A tyrosine on one of the target's strands marks this site, with acidic side chains nearby and a partly aromatic helical patch to one side. The target is an unannotated protein from an Actinomycetota bacterium, possibly a single domain of it, and the binder is a nanobody. All structures and shifts in binding described here are computed, and none has been checked by experiment.

Target sequence: MRFGCDGRDAATIYFDLHQRTLRHELYFLPAPEDQARKAELAIWVLQRNHDLYGTRFSMGPEGDIYLTGRLALEHLTVGELDRIIGVLYEVVERWFGAAVKIAYGPRT

Starting nanobody: QVQLQESGGGLVQAGGSLRLSCAASGNISNIVKSGWYRQAPGKEREFVAGILSFGVIDYADSVKGRFTISRDNAKNTVYLQMNSLKPEDTAVYYCAVKGLTYTVGIRPQRYWGQGTQVTVSS

The two are predicted to dock like this:
Amino acid sequence: MRFGCDGRDAATIYFDLHQRTLRHELYFLPAPEDQARKAELAIWVLQRNHDLYGTRFSMGPEGDIYLTGRLALEHLTVGELDRIIGVLYEVVERWFGAAVKIAYGPRT
Amino acid sequence: QVQLQESGGGLVQAGGSLRLSCAASGNISNIVKSGWYRQAPGKEREFVAGILSFGVIDYADSVKGRFTISRDNAKNTVYLQMNSLKPEDTAVYYCAVKGLTYTVGIRPQRYWGQGTQVTVSS
């Protein structure tokens, strides 16, 4: 599933059906090359996770940032799927620009 | 499947200029980052310059003000203009692209070119 957001290309939500869960994953932001910026970004996304519901920021092996989550299939409804999609859209719209500034923004 | 072709390397005297090109072709749909890395003999590969799909540009401190990265989306090509070259810029320069393929898979993969030699004589 794809949607457009200000300041970036369209975002794609990937859903993966497992035996007892529906998993989602969205590629959020490439890791910066600077290690200090990578660390700052990691702390910042962890702080955002404190208040997130239904998804969370996670970091892949190379430091790239994703939004991921899981839902038990026994709780899956059209309403819950719509809610997950809505949360993902809102998080990207709300936080992508700030994450870019941390990772790649000017320091002067 | 994904092929990166570098060109533009060569021998140049200190203070000179070179322009590197990297054309991407094959089965890649969403390029999220393109860039240049370099590796001198006996050293680890290091980042030189990068350009993100949404237009943000990043440079290593050692090349800021001397090198300029740009891209032509119509040709799927990224460029590195290297000015005021120094002997310490001597290295094999690698183009790298991070992107998605058309297959099911949501994690961008990094692809490398074969490299082009840049030699700066004193």

Numbering runs sequentially along each chain, without an antibody scheme. That tyrosine is target Tyr27, contacted at the outset by binder Val32 in CDR1 and Pro108 in CDR3, while CDR2 reaches the helical patch. The starting nanobody serves as the current lead.

V56F+K98H+I106K in the binder is likely a far poorer binder than the current lead. No reliable complex emerges. In the lead, Val56 rests on target Tyr104, Lys98 pairs with target Glu62 and Asp64, and Ile106 lies against target Tyr14 and Glu25. Mostly neutral histidine would weaken the charge pairing, and lysine puts a charge in place of a hydrocarbon contact, but the effects cannot be separated.

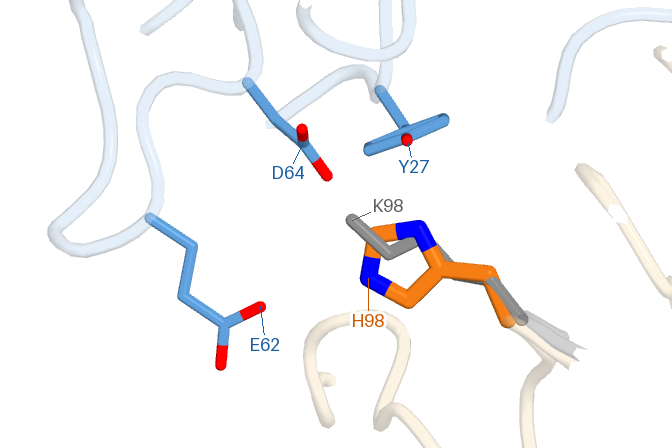
K98H beside target Tyr27, Glu62 and Asp64, with the old side chain in gray, the new in orange and target residues in blue. In every panel, a dashed line is a polar contact in that particular model; the description keeps to bonds found in a majority of the models.

Assessed V32L+F54M; the binder is predicted to underperform the current lead by a wide margin. Its placement becomes uncertain. Val32 normally meets target Tyr27, and Phe54 in CDR2 sits among target Leu29, Phe96 and Val100. Both replacements stay hydrophobic, so shape may be the issue.

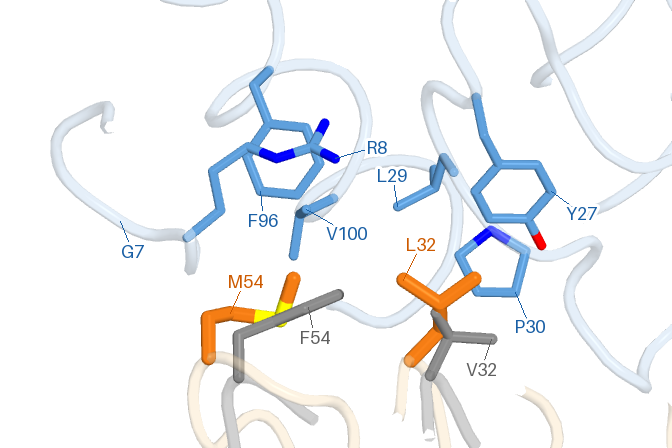
F54M and V32L with target Tyr27, Leu29, Pro30, Phe96 and Val100.

Mutant V56W is predicted to be affinity-enhancing. Where valine reached only target Tyr104, the broad indole also covers target Val100 and Gly105, plausibly burying more nonpolar surface. In CDR3, Leu100 gains target Tyr27 and Tyr102 gains target Thr12 and Tyr14, although binder Lys98 loses target Glu62 and binder Arg107 leaves target Tyr66. This becomes the current lead.

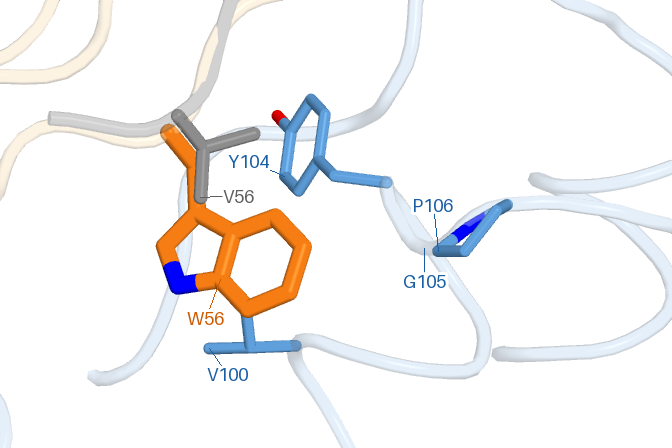
V56W with target Val100, Tyr104, Gly105 and Pro106.

L100I+P108T is likely on par with the current lead, which is kept. Ile100 touches target Tyr27 as leucine did. Thr108 retains proline's contact with target Glu62, adds a hydrogen bond to it and reaches Tyr27, while binder Asp58 meets target Tyr104. These extra contacts bring no evident benefit.

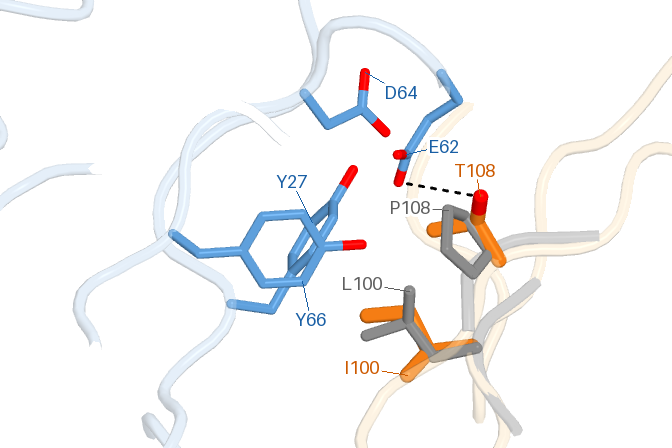
P108T and L100I with target Tyr27, Glu62, Asp64 and Tyr66.

With V32I+L52Y+V104I, the binder is expected to fall far short of the current lead. The model finds no dependable docking. All three replacements add bulk: at Val32 against target Tyr27, at Leu52 against target Pro30 and Tyr104, and at Val104, which only grazes target Tyr14. Crowding is plausible, though its location is unresolved.

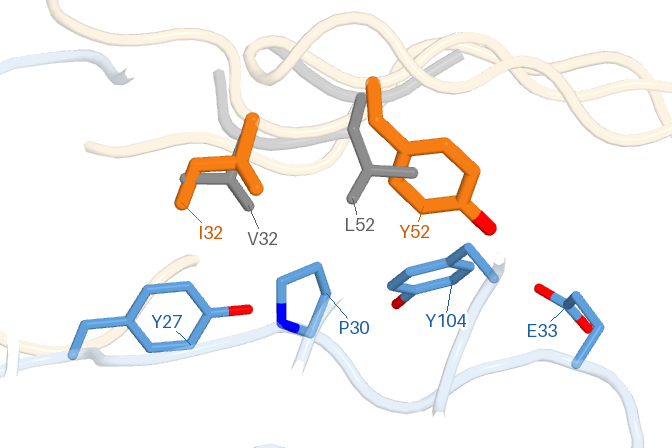
L52Y and V32I with target Tyr27, Pro30, Glu33 and Tyr104.

Mutant V104G is computed to be strongly affinity-lowering. Glycine gives up valine's faint touch on target Tyr14, and binder Leu100 and Tyr102 lose their holds on target Tyr27, Thr12 and Tyr14. Contacts gained by binder Lys98 and Arg107 do not compensate. Valine may be supporting the shape of CDR3 in this background.

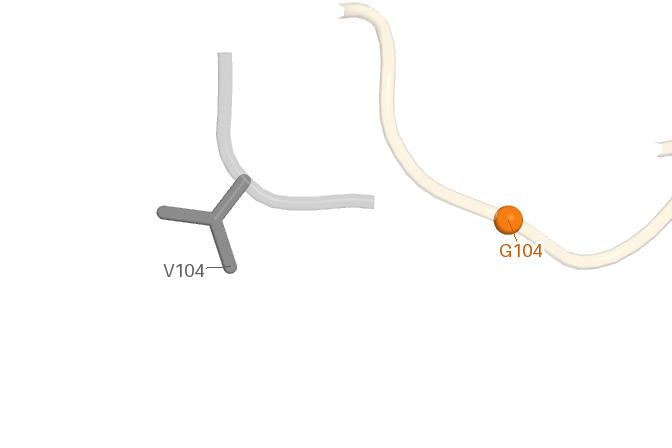
V104G with the earlier binder laid onto the new pose, and no target residue near enough to draw.

L52P+F54L+Y102V likely binds far less well than the current lead. No trustworthy pose is obtained. Proline constrains the CDR2 backbone where Leu52 met target Pro30 and Tyr104. The other replacements remove rings that contacted target Arg8, Leu29, Phe96 and Val100 (Phe54) and target Thr12 and Tyr14 (Tyr102). Any of the three could contribute.

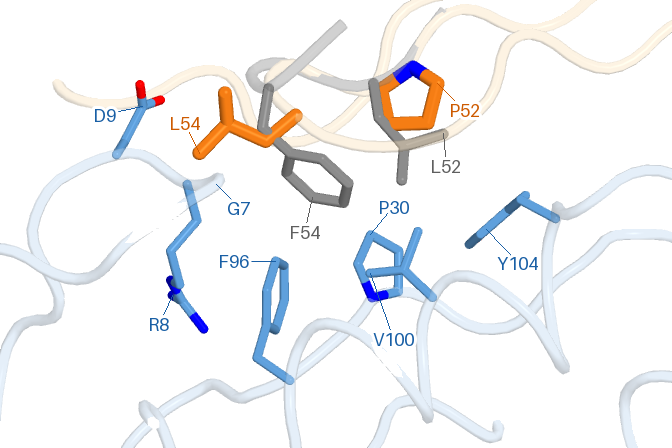
F54L and L52P, laid onto the earlier design's pose, with target Arg8, Pro30, Phe96, Val100 and Tyr104.

Assessed I106V+P108I; the binder is predicted to perform like the current lead, which stays. Val106 keeps target Tyr14, Glu25 and Tyr66 and the backbone hydrogen bond to Glu25, but no longer reaches Leu26 or Tyr27. Ile108 adds target Tyr27 and Asp64 to its Glu62 contact, perhaps filling in for the shorter neighbor. Binder Arg110 pairs with target Glu62, while binder Tyr37 loses its packing against target Glu33.

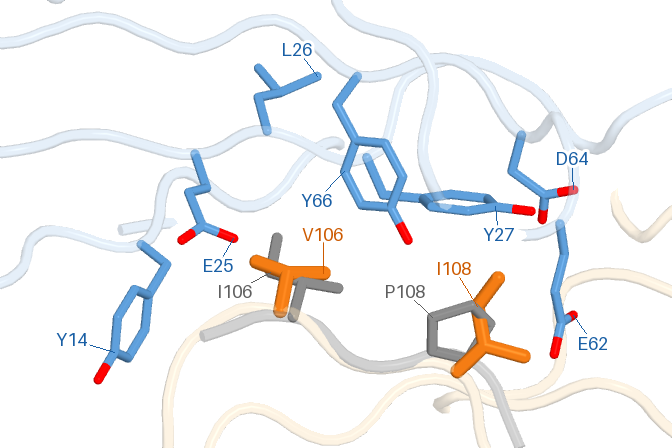
I106V and P108I with target Tyr14, Glu25, Tyr27, Glu62, Asp64 and Tyr66.

Mutant K33R+F54I+V104G is modelled as strongly affinity-lowering. The complex is too uncertain to read. Arginine preserves the charge with which binder Lys33 paired with target Glu33, but changes its geometry. Isoleucine removes the ring beside target Phe96, and V104G has already fared badly alone, so little can be concluded about arginine.

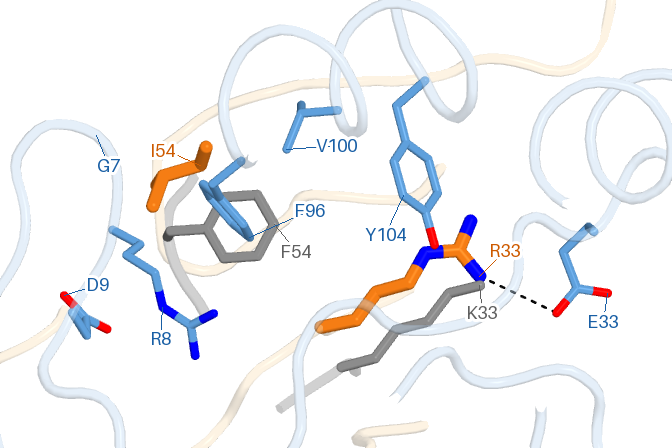
F54I and K33R with target Arg8, Asp9, Glu33, Phe96 and Val100.

V104S is likely a much weaker binder than the current lead. Serine makes no lasting target contact, and binder Leu100 and Tyr102 disengage just as with glycine. Gains elsewhere, including a hydrogen bond from binder Lys33 to the target Ala31 backbone, are insufficient. Two small residues giving the same losses supports an indirect role for valine here.

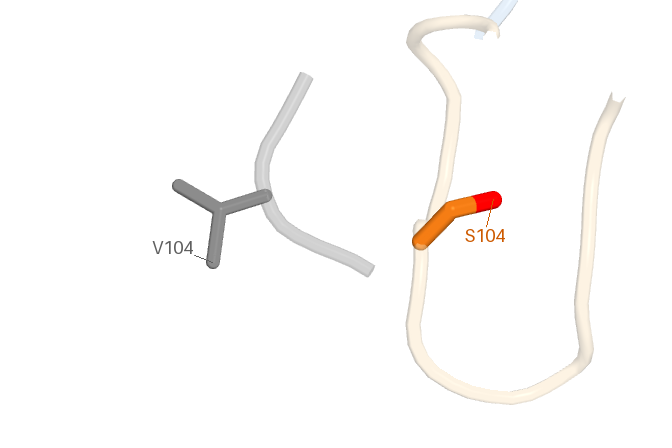
V104S with the earlier binder laid onto the new pose, and no target residue within drawing range.

With I106F+R110N, the binder is predicted to trail the current lead badly. Ile106 touched five target residues and hydrogen-bonded through its backbone to Glu25; phenylalanine retains only Tyr14, suggesting that the ring does not fit. Asn110 trades a salt bridge with target Glu33 for a hydrogen bond to Glu62. Binder Arg107 also approaches the like-charged target Arg23, and binder Leu100 leaves target Tyr27.

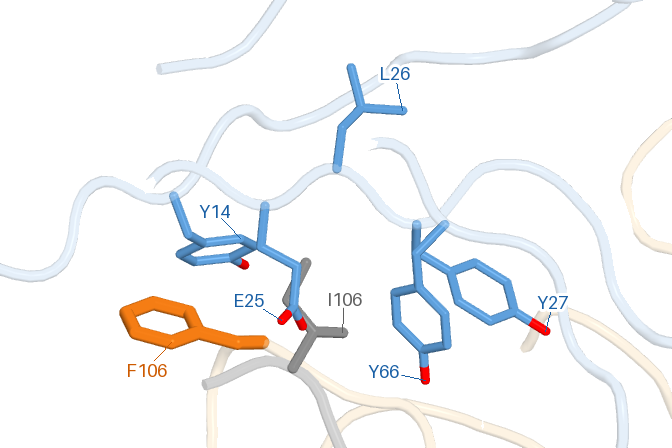
I106F with target Tyr14, Glu25, Leu26, Tyr27 and Tyr66.

Mutant K33S+L100F+I106Y is expected to lower affinity sharply. Ser33 forfeits the salt bridge to target Glu33, while Phe100 still meets target Tyr27. Tyr106 keeps only target Tyr14, and binder Arg107 again nears target Arg23. The repeated pattern argues against aromatics at binder position 106, though neither is tested alone.

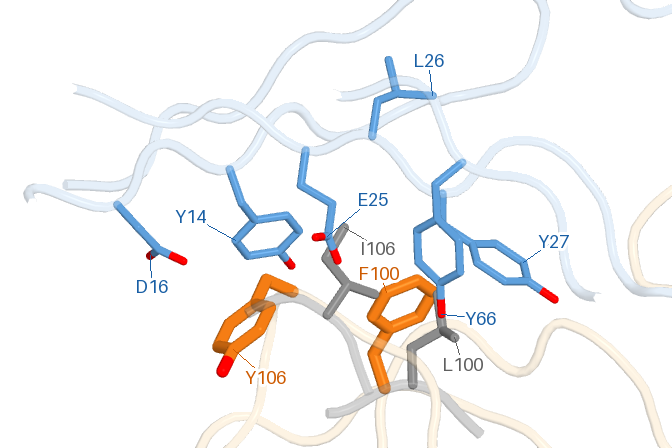
I106Y and L100F with target Tyr14, Glu25, Leu26, Tyr27 and Tyr66.

F54I is likely a far poorer binder than the current lead. The model cannot place it with confidence. In this background, a shorter, branched side chain apparently cannot stand in for the ring spanning target Arg8, Leu29, Phe96 and Val100.

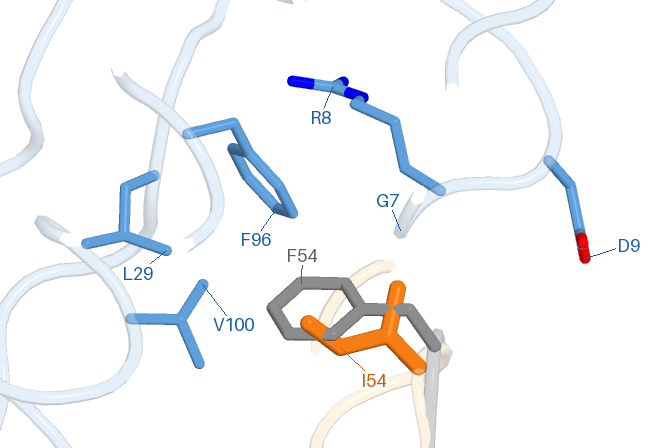
F54I with target Arg8, Asp9, Leu29, Phe96 and Val100.

Assessed F54I+G99S; the binder is predicted to outperform the current lead. Ile54 keeps target Arg8 and Phe96, gains Asp9, and gives up Leu29 and Val100. Binder Val32 adds target Pro30 and binder Lys33 bonds to the target Ala31 backbone, while binder Pro108 leaves target Glu62. Only G99S distinguishes this from the preceding mutant, yet neither glycine nor serine holds the target there. The contacts do not explain the rescue; serine may restrain CDR3. Both replacements are carried forward.

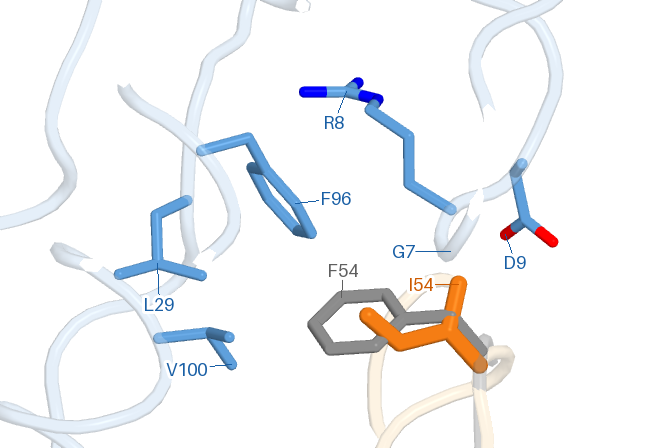
F54I, in the mutant also carrying G99S, with target Arg8, Asp9, Leu29, Phe96 and Val100.

Mutant N30D+L100K+G105L is computed to be strongly affinity-lowering. Asp30 loses asparagine's marginal contact with target Arg2, and Lys100 stays against target Tyr27. Leu105 touches target Glu25 but lacks glycine's backbone hydrogen bond to Tyr14, and binder Tyr102 leaves target Thr12. A side chain at 105 may push the loop off the strand, although the other replacements could share responsibility.

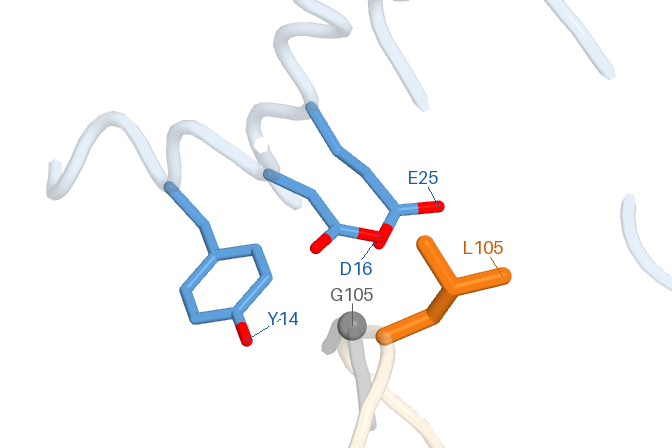
G105L with target Tyr14, Asp16 and Glu25.

W56V+T101D+V104G is likely a better binder than the current lead. The restored Val56 touches target Val100 and Tyr104 but not Gly105. Like threonine, Asp101 has no persistent partner, and Gly104 merely brushes target Tyr14 and Arg23. Binder Pro108 gains target Tyr66, and binder Ile54 loses target Asp9. These small shifts leave the gain unexplained, but binder Tyr102 now keeps target Thr12 without Val104, perhaps because Ser99 or Asp101 changes the loop's preferences. All three replacements enter the current lead.

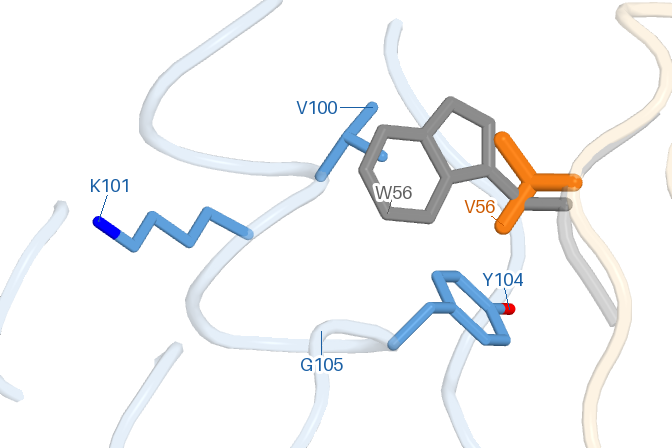
W56V with target Val100, Lys101, Tyr104 and Gly105.

With V32L+I106L, the binder is predicted to perform far below the current lead. Leu32 keeps target Tyr27 but loses Pro30. Leu106 loses side-chain contact with target Tyr27 and Tyr66, and its backbone hydrogen bond moves from Glu25 to Tyr66. The bonds from binder Lys33 to target Ala31 and binder Gly105 to target Tyr14 also vanish, suggesting that both loops are unseated.

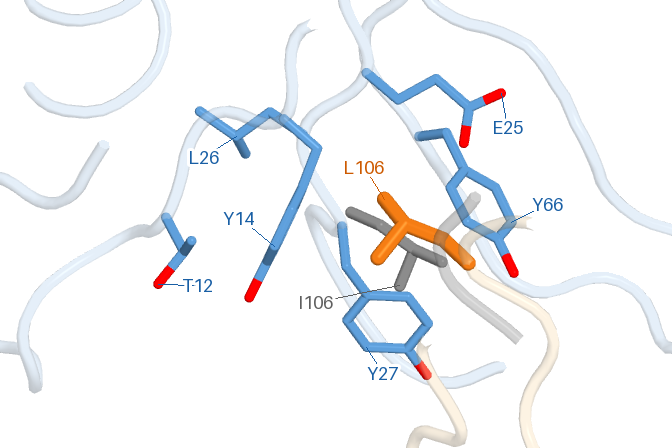
I106L with target Thr12, Tyr14, Glu25, Leu26, Tyr27 and Tyr66.

Mutant I57T is predicted to be affinity-preserving and is not adopted. Both side chains at this CDR2 position only skim target Tyr104, so the added polarity probably matters little.

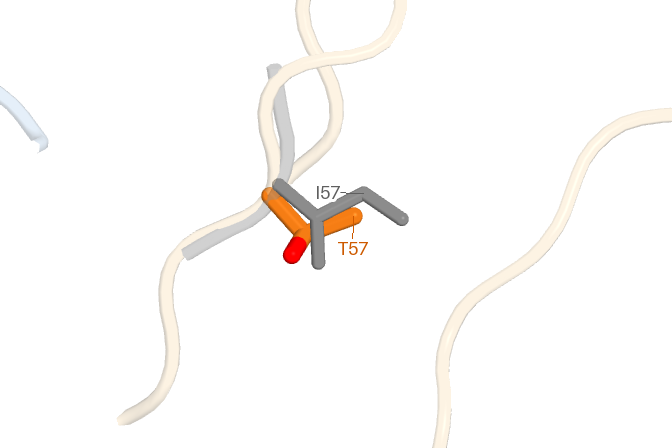
I57T, with no target residue close enough to draw.

V32L is likely a much poorer binder than the current lead. Leucine again keeps target Tyr27 and loses Pro30, and neighboring Lys33 loses its bond to the target Ala31 backbone. This replacement is therefore enough for a large predicted loss, probably because the longer side chain displaces CDR1.

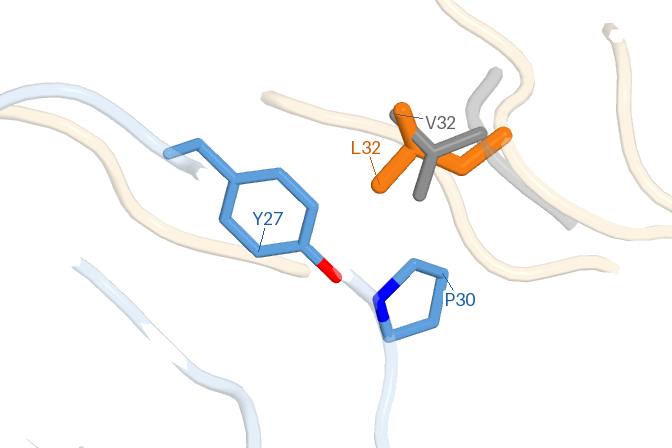
V32L with target Tyr27 and Pro30.

The best design overall differs from the start by F54I+G99S+T101D+V104G, with binder position 56 back to valine. It is predicted to bind far better than the starting nanobody, through a confidently modelled interface.

Final nanobody: QVQLQESGGGLVQAGGSLRLSCAASGNISNIVKSGWYRQAPGKEREFVAGILSIGVIDYADSVKGRFTISRDNAKNTVYLQMNSLKPEDTAVYYCAVKSLDYTGGIRPQRYWGQGTQVTVSS

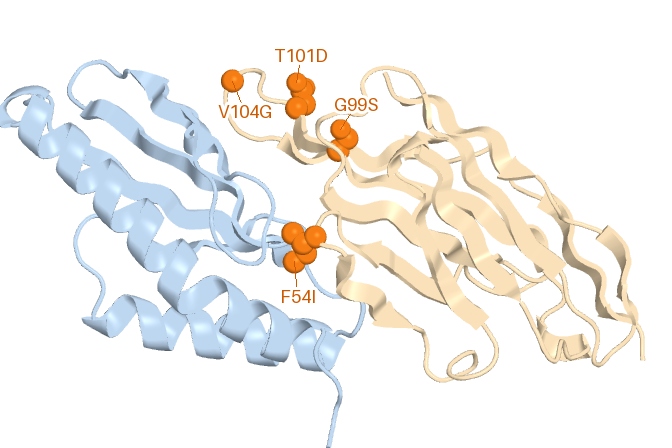
The whole final complex, with the target in pale blue, the binder in pale orange and side chains differing from the start as orange spheres.

The predictions favor compact hydrophobic side chains around target Tyr27, supplied by binder Val32, Leu100, Ile106 and Pro108. Position 32 is best left as valine, with leucine especially to be avoided. Position 106 suits a beta-branched residue that preserves the backbone bond to target Glu25: isoleucine, or valine when paired with Ile108. Mutants with aromatics, lysine or leucine there all fare badly, though always alongside other replacements. Gly105 and Tyr102 extend this contact to target Tyr14 and Thr12 and are worth retaining.

On the helical side, the models favor nonpolar residues at binder positions 52, 54 and 56 against target Phe96, Val100 and Tyr104, with binder Ser53 hydrogen-bonded to target Asp9. The acidic residues are served by binder Lys33 and framework Tyr37 and Phe47 at target Glu33, and by binder Lys98 at target Asp64. Bringing positive charge close to target Arg23 looks unwise.

Some predicted preferences depend on the rest of the binder. Ile54 succeeds only in designs with Ser99, and Gly104 only in a background that also holds Ile54, Val56, Ser99 and Asp101. These replacements are best kept together, including those that hardly touch the target.